The surface this binder covers on its target, a DUF2716 domain-containing protein from Nocardiaceae, is made of a helix, the loop that follows it and neighbouring strands. It mixes alanine, isoleucine and proline with polar and charged side chains.

The target sequence is: MSFELCPDATAAQWLIDQNLPWYRLAGRGPLGFQKYARLNFIPDPGFAEQRTSDVEFEQKELSELAQVGVALNILAKHTTTPGECYFAMWDGWDSITVASPPNFKIPNRDYFLFQASLADYEDWSSTDPVRWPYGDSPDPAFIWPADHAWCITNDVDPHFATVAANSAAIIQIHADPHVDSVPDDPDVEPPYWA

The starting design, a helical minibinder of 79 residues, is: DLKRIYEKFAEVRNIEELEAVKEELVEEYGDSDDPEDEVIIYYAAKLFKKIFRMFENGASPEEVRELAERYIDEYFGNQ

The predicted pose of the binder on its target:
Amino acid sequence: MSFELCPDATAAQWLIDQNLPWYRLAGRGPLGFQKYARLNFIPDPGFAEQRTSDVEFEQKELSELAQVGVALNILAKHTTTPGECYFAMWDGWDSITVASPPNFKIPNRDYFLFQASLADYEDWSSTDPVRWPYGDSPDPAFIWPADHAWCITNDVDPHFATVAANSAAIIQIHADPHVDSVPDDPDVEPPYWA
Amino acid sequence: DLKRIYEKFAEVRNIEELEAVKEELVEEYGDSDDPEDEVIIYYAAKLFKKIFRMFENGASPEEVRELAERYIDEYFGNQ
Repeated sequence: MSFELCPDATAAQWLIDQNLPWYRLAGRGPLGFQKYARLNFIPDPGFAEQRTSDVEFEQKELSELAQVGVALNILAKHTTTPGECYFAMWDGWDSITVASPPNFKIPNRDYFLFQASLADYEDWSSTDPVRWPYGDSPDPAFIWPADHAWCITNDVDPHFATVAANSAAIIQIHADPHVDSVPDDPDVEPPYWA
Repeated sequence: DLKRIYEKFAEVRNIEELEAVKEELVEEYGDSDDPEDEVIIYYAAKLFKKIFRMFENGASPEEVRELAERYIDEYFGNQ
């Protein structure tokens, strides 16, 4: 099995040290990067208080996990540690079967923290219990390399993931034909679905 | 600078030449801390994606040039 549960939250301390409100860290990710993008799994709402139940969305070819995988393929070239990456799984999903308690905690969010190589990301999304023995695979809440060169943040609540990275990576994500990304200004609240 | 990039897109004849323009964009802007470059980066990347889809659907280089020239006219044309 390519994903190994971390013994503690040591690898996540750099996120805790951001000293951000929990909802900012969990929802939008860490600061200190050249550029930010939002990876939109559905389009932004067209007006305030618009609800997803009122809109019929075009069916995308890729699942959310696969869209994250597209971004990770780009990001793998923008770290010196693609073989040592960390994946946080929120403990609140009903289908999770991790036997130990969550080992990475912030206010209002508890996570199971895993270490893996980016080359093994497809195991996270596998339905094969030999490859992924922890129940149904949710979107990872955070993904980052050991050198902290970038971070994907994907909380349960928003319709998007956020990518914090260098400008070279963000250009390539914006140019990728298989994902929908927009610029993200960390000082501006993004539009949310009601 | 966005106009110069759009003019390069107007001359591409296939996906390989299109990718070369993206590589130039990464080389020029890939280490930028300047938030003002966001406009250039985002709109150039959007045109890249549109042209990529055009070639995948069998568009000719002439159709791609016409699109790129239309983008130039919309953003920089008519003095």

Every structure here is computed, and every verdict on binding is a prediction from the modelled interface rather than a measurement. Each mutant changes the binder and is compared with the baseline, the best design up to that point, beginning with the starting design.

Q: Might changing Tyr42 to Glu and Arg53 to Glu make this a weaker binder?

A: Yes, it is predicted to be far weaker. In the binder's third helix, Tyr42 rests against the target's His174 and Pro183, whereas glutamate keeps only Pro183. Position 53 also loses its faint contact with target Pro177. Losing the aromatic ring may matter, but the two changes cannot be judged separately.

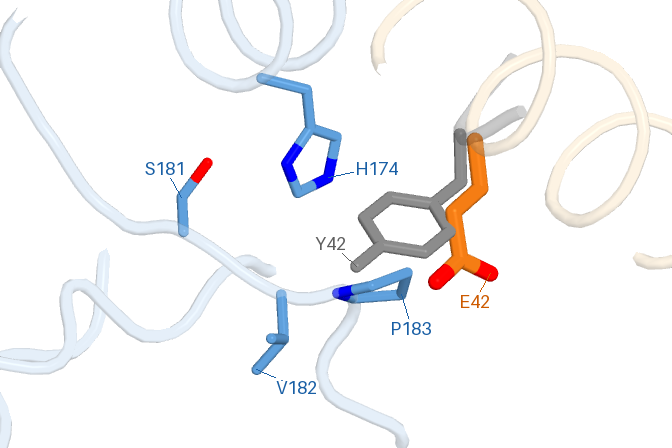
Tyr42 to Glu near target His174 and Pro183, with the old side chain gray, the new one orange and target residues blue. Here and below, any dashes link polar atoms that lie close in one sampled model; the description keeps to bonds found in a majority of the models.

Q: Does changing Glu38 to Arg and Ile41 to Trp tend to improve or spoil binding?

A: It is predicted to spoil it badly. In the baseline, these third-helix residues lie against target Pro183 and Ile171, respectively. The mutant cannot be placed reliably on the target, so the reversed charge, the added bulk or both could be responsible.

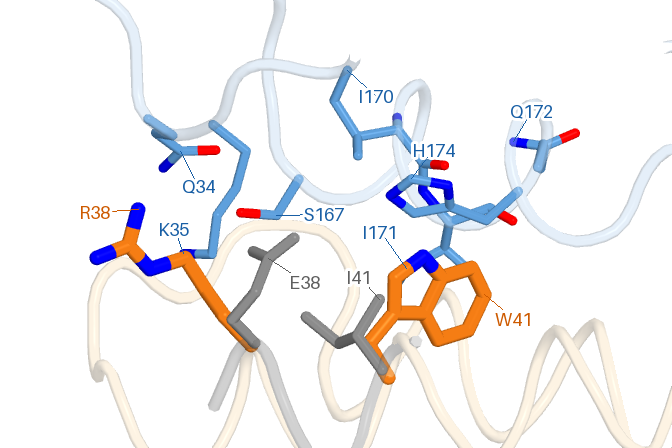
Glu38 to Arg and Ile41 to Trp, overlaid on the baseline's pose near target Lys35, Ile171 and His174.

Q: True or false: Asp33 to Tyr with Tyr42 to Asn would cost some binding.

A: True, and the predicted loss is large. In the binder's loop, Tyr33 keeps a hydrogen bond to target Gln34 and leans against it, but binder Asp31 loses its backbone bond to that glutamine. Asn42 reaches target Pro183 but not His174, again suggesting, without isolating it, a role for the ring.

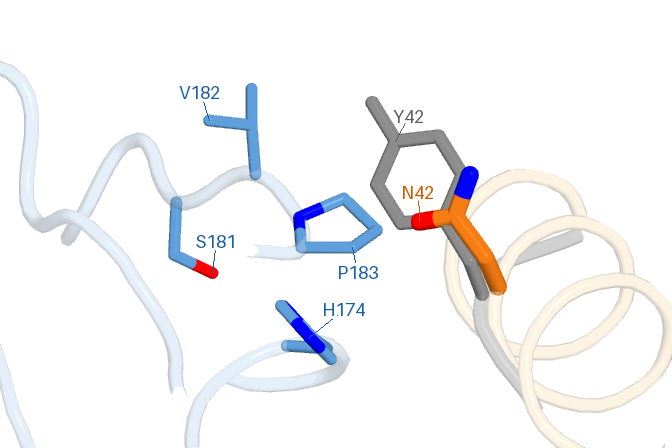
Tyr42 to Asn beside target His174, Val182 and Pro183.

Q: Would Gly30 to Glu weaken the binder?

A: Yes, the modelled binding is much weaker. Gly30, in the binder's loop, makes a backbone-to-backbone hydrogen bond with target Ala168. Glutamate merely rests against that alanine, and binder Asp31 and Asp33 lose their hydrogen bonds to target Gln34. The new side chain seems to unsettle this already acidic loop.

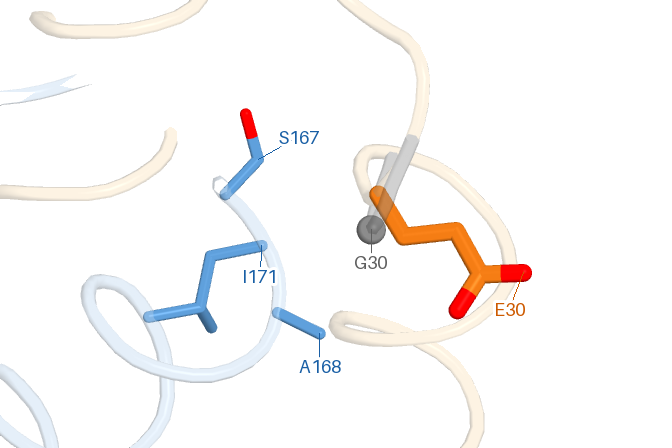
Gly30 to Glu beside target Ser167, Ala168 and Ile171.

Q: Is Val26 to Glu likely to help or harm binding?

A: It is expected to harm it greatly. Val26, in the binder's second helix, nestles against target Ala168 and Ile171, and the mutant has no dependable bound arrangement. Burying a charge against those nonpolar side chains would mean shedding water with little in return, a plausible cause.

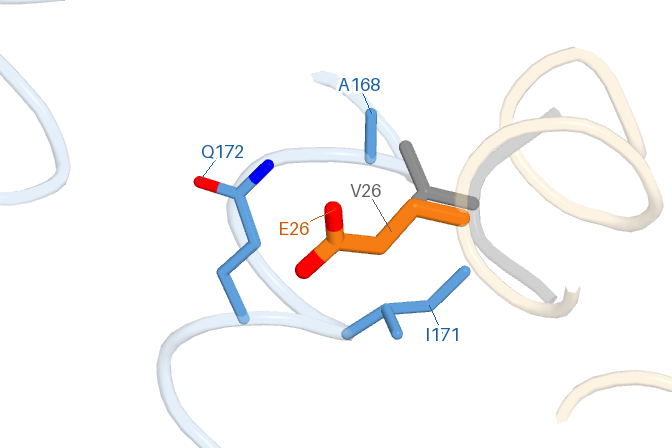
Val26 to Glu near target Ala168, Ile171 and Gln172.

Q: True or false: Gly30 to Lys with Glu38 to Asn would sacrifice binding.

A: False; predicted binding is about the same, and the baseline stays. Lys30 gives up the backbone bond to target Ala168, and binder Asp31 loses its bonds to target Gln34. Asn38 trades contact with target Pro183 for a hydrogen bond to target Lys35.

Elsewhere, the backbone of binder Tyr29 bonds to target Ser167, binder Ile41 meets target Lys35, and binder Ser32 bonds to that lysine through its side chain instead of its backbone. The gains appear to offset the losses.

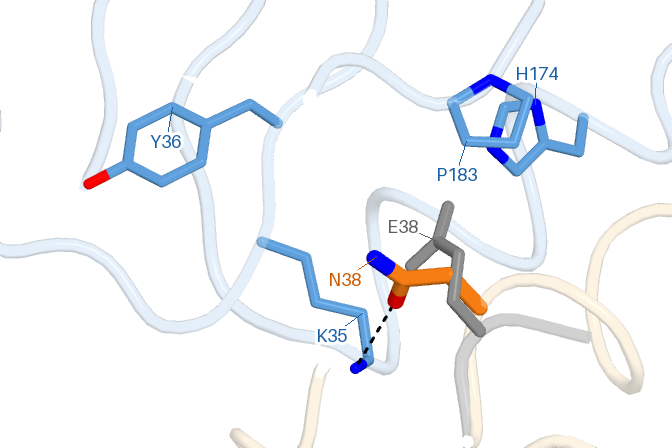
Glu38 to Asn among target Lys35, Tyr36 and Pro183.

Q: Does Arg53 to Ile make for a weaker binder?

A: Not weaker; it is predicted to be stronger, in fact, and becomes the baseline. Arg53, in the third helix, only grazes target Pro177, while isoleucine sits against it. A branched hydrocarbon side chain probably suits the nonpolar proline ring better than a long, flexible, charged one.

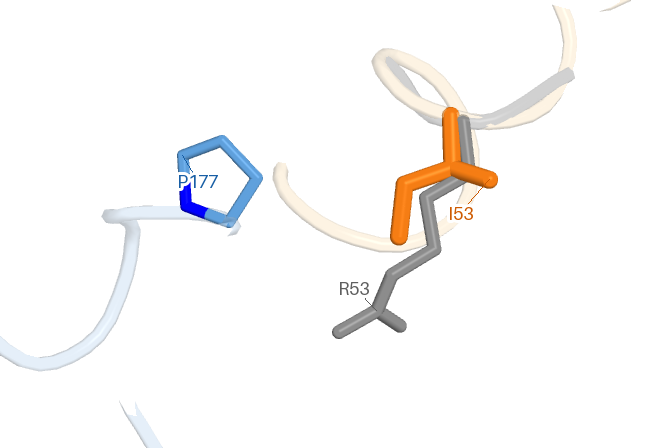
Arg53 to Ile beside target Pro177.

Q: Would Ile41 to His improve binding or spoil it?

A: It spoils the predicted binding severely. Binder Ile41 meets target Ile171, one hydrocarbon side chain against another. With histidine, the binder's placement becomes uncertain. A flat, polar ring is probably a poor partner for that isoleucine.

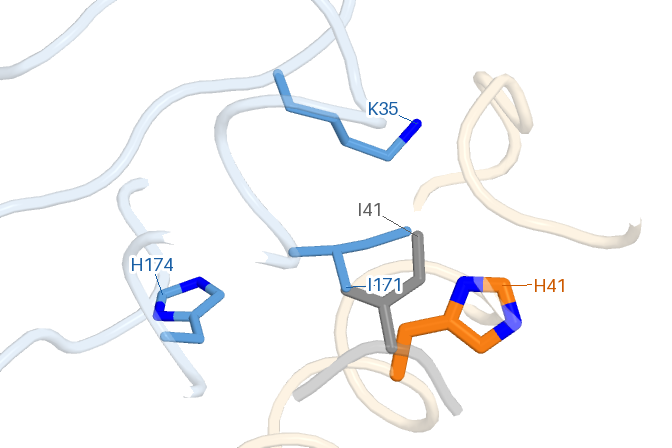
Ile41 to His, overlaid on the baseline's pose near target Lys35, Ile171 and His174.

Q: True or false: Ser32 to Asn with Asp34 to Leu would reduce binding.

A: True, the computed binding drops sharply. Both loop positions behave much as before: Asn32 keeps the backbone bonds to target Lys35 and Ser167, and binder Leu34 only brushes Lys35. Binder Val26 gains contact with target Gln172, and binder Glu38 with target Lys35, while binder Asp31 loses its backbone bond to target Gln34. These shifts do not readily explain so large a drop.

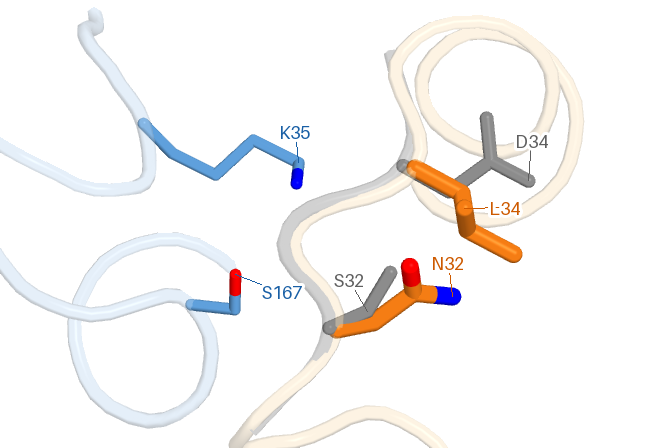
Ser32 to Asn and Asp34 to Leu near target Lys35 and Ser167.

Q: Might Lys49 to Ala leave the binder weaker?

A: No, it is predicted to bind more strongly, and the change joins Ile53 in the baseline. Lys49, in the third helix, lies along target Ala175, Asp176 and Pro177, bonds to the backbone of target Val179 and forms a salt bridge with target Asp180. Alanine keeps only the Ala175 and Pro177 contacts.

However, binder Lys46 now settles against target His174 and bonds to its backbone, and binder Lys22 gains a hydrogen bond to target Gln172. The smaller residue may give Lys46, a helical turn away, room to engage.

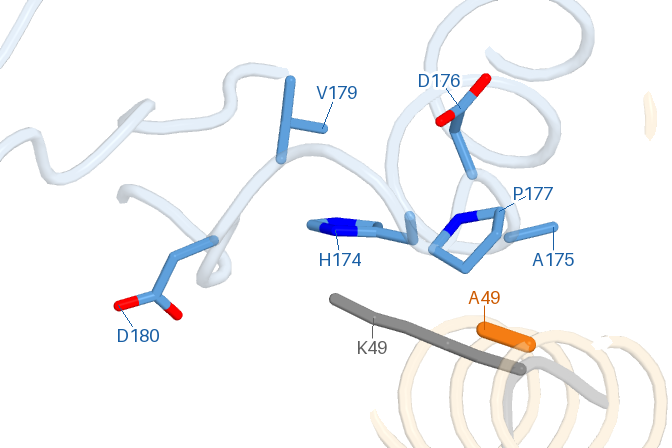
Lys49 to Ala beside target Ala175, Pro177, Val179 and Asp180.

Q: Does Lys46 to Ile tend to strengthen or undermine binding?

A: It is predicted to undermine it heavily. Besides touching target His174, Lys46 hydrogen-bonds to its backbone and to both the backbone and side chain of target Ser181. Isoleucine's side chain can make none of those bonds, which may be why the mutant finds no convincing position on the target.

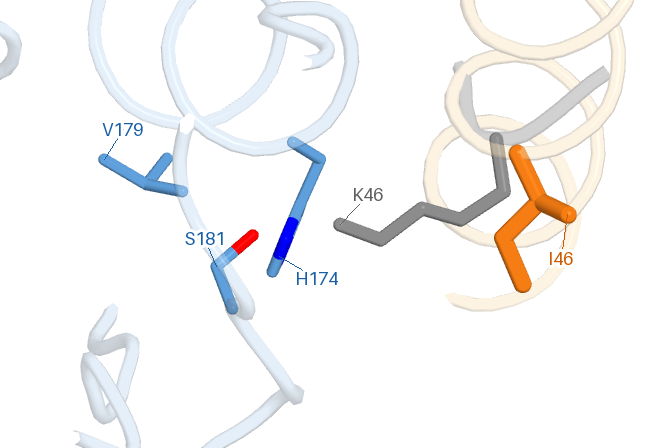
Lys46 to Ile, overlaid on the baseline's pose near target His174, Val179 and Ser181.

Q: True or false: Ser32 to Thr with Lys46 to Ala would cost the binder some of its hold.

A: True, much of the modelled binding is lost. Thr32 preserves the backbone bonds to target Lys35 and Ser167, whereas Ala46 loses the lysine's hydrogen bonds and scarcely reaches target His174. The contacts point toward position 46, though threonine could contribute.

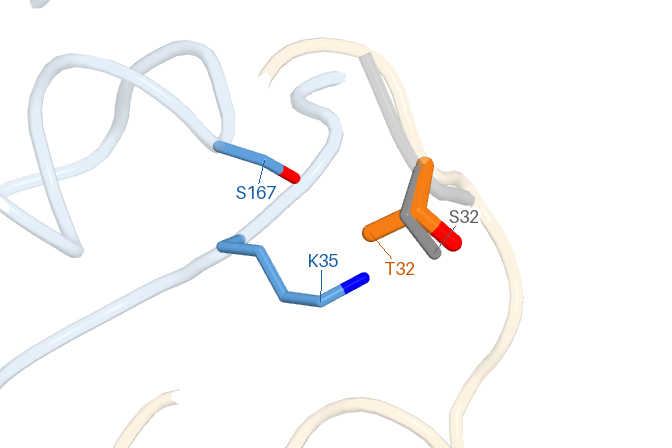
Ser32 to Thr beside target Lys35 and Ser167.

Q: Is the binder weaker after changing Lys46 to Tyr?

A: Yes, it is predicted to be weaker. Tyrosine makes only glancing contact with target His174 and replaces none of the bonds to that residue or target Ser181. Together with isoleucine and alanine, it suggests that this site favors lysine's flexible reach and hydrogen-bonding tip.

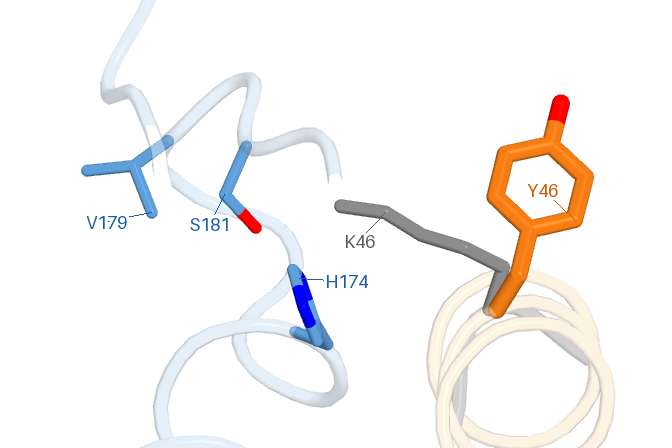
Lys46 to Tyr near target His174, Val179 and Ser181.

Q: Do Leu25 to Arg and Phe48 to Ile together improve or spoil binding?

A: They are expected to spoil it badly. Leu25, in the second helix, covers target Ile171, and Phe48, in the third, covers target Ala175. No trustworthy complex emerges for the mutant. Either a charge beside the target's isoleucine or the loss of the phenyl ring could disrupt this nonpolar fit.

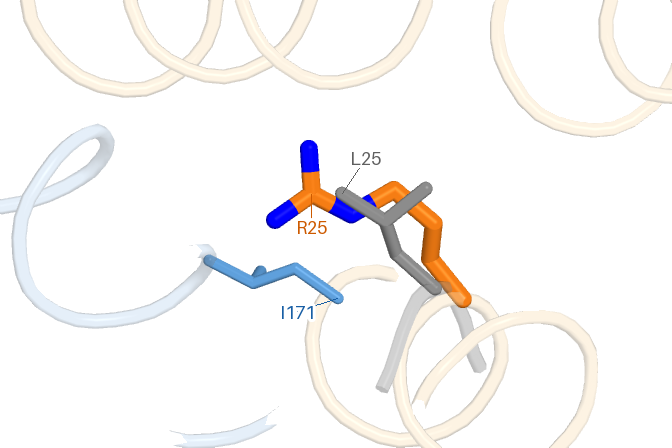
Leu25 to Arg, overlaid on the baseline's pose beside target Ile171.

Q: True or false: Glu38 to Tyr would take away some binding.

A: True, the predicted loss is large. Binder Glu38 lies against target Pro183, with target Lys35 nearby. The bulky ring may not fit there, but the mutant's position is too uncertain for its contacts to tell us.

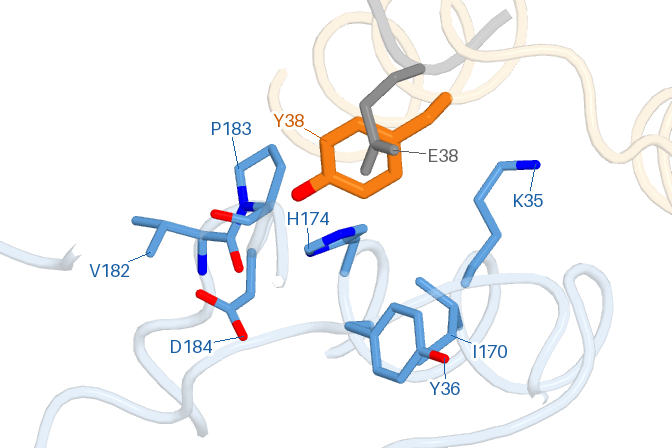
Glu38 to Tyr, overlaid on the baseline's pose near target Lys35, Tyr36 and Pro183.

Q: Would Glu38 to Leu give a weaker binder?

A: Yes, far weaker by prediction. Leucine still meets target Pro183, but hydrogen bonds disappear between binder Lys22 and target Gln172, and between binder Asp31 and target Gln34. Touching the proline seems insufficient, and a modest polar side chain may better suit a site so near target Lys35.

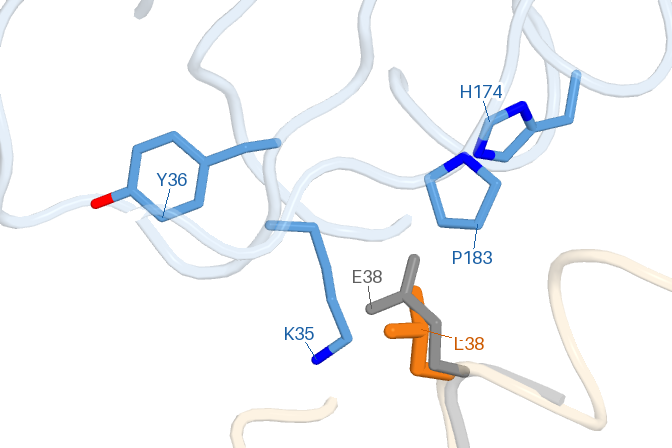
Glu38 to Leu among target Lys35, Tyr36 and Pro183.

Q: Do Tyr43 to Ala and Phe76 to Leu help or hinder binding?

A: They are predicted to help, and both enter the baseline. Neither position, in the third and fourth helices respectively, has a lasting contact with the target before or after, and binder Lys22 loses its bond to target Gln172. The contacts do not explain the gain, though the binder's own helices might settle differently.

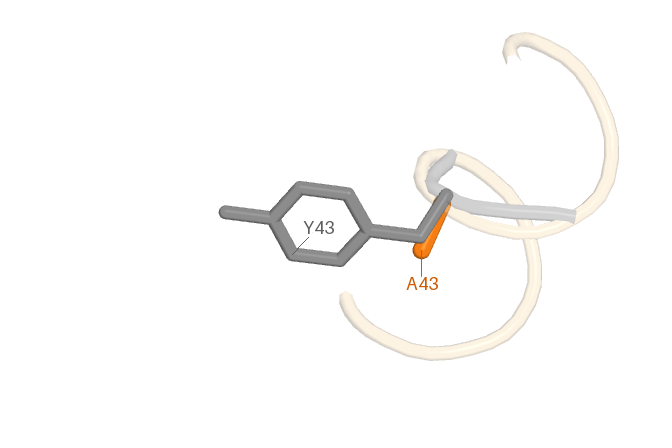
Tyr43 to Ala, with no target residue close enough to be drawn.

Q: True or false: Val26 to Trp would cost the binder some affinity.

A: True, predicted affinity falls steeply. Tryptophan keeps contact with target Ile171 but loses Ala168. Binder Leu25 parts from Ile171 as binder Ala45 reaches it, and binder Asp31 loses its bonds to target Gln34. With the glutamate result, this suggests that position 26 needs to be both compact and nonpolar.

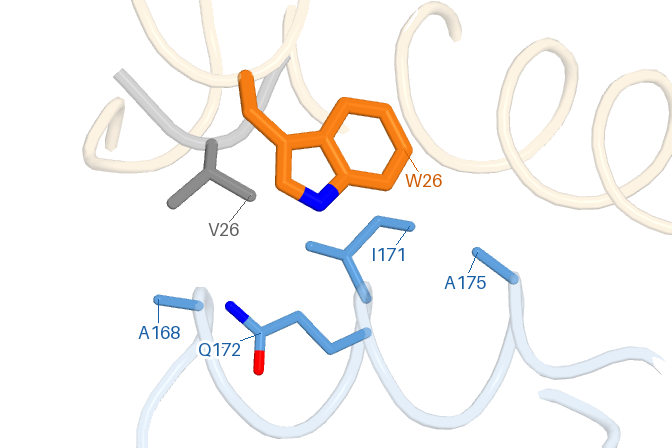
Val26 to Trp near target Ala168, Ile171 and Ala175.

The best design overall carries Tyr43 to Ala, Lys49 to Ala, Arg53 to Ile and Phe76 to Leu. It is predicted to bind far better than the starting design, and its interface is modelled with confidence.

Its sequence is: DLKRIYEKFAEVRNIEELEAVKEELVEEYGDSDDPEDEVIIYAAAKLFAKIFIMFENGASPEEVRELAERYIDEYLGNQ

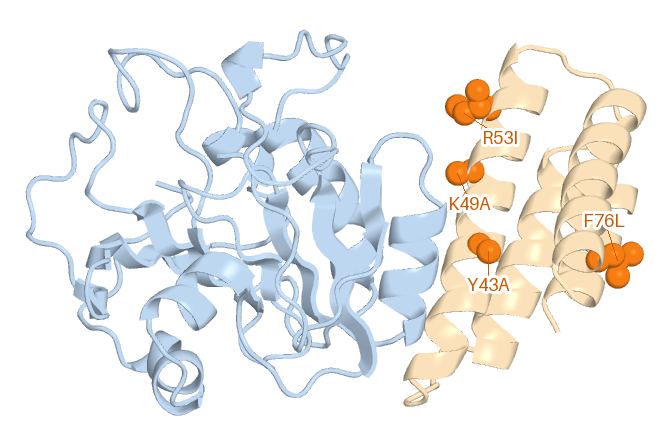
The whole final complex, with the target pale blue, the binder pale orange and side chains that differ from the start as orange spheres.

For this target, the predictions favor nonpolar cover over its helix and the following loop. Binder Leu25, Val26 and Ile41 gather around target Ile171. Binder Ala45, Phe48 and a small Ala49 cover target Ala175, and Ala49 joins binder Phe52 and Ile53 around target Pro177. The ring of binder Tyr42 spans target His174, Val182 and Pro183, although its value is tested only in paired changes.

Around this patch, they favor well-placed polar groups: lysine at binder position 46 for target His174 and Ser181, and a loop from 30 to 33 that hydrogen-bonds to target Gln34, Lys35, Ser167 and Ala168. Glutamate suits binder position 38, with asparagine tolerated alongside Lys30. Away from the interface, smaller residues at binder positions 43 and 76 are favored as a pair.

The predictions argue against glutamate or tryptophan at binder position 26, glutamate at 30, leucine or tyrosine at 38, histidine at 41, and replacements at 46 that give up the lysine's hydrogen bonds.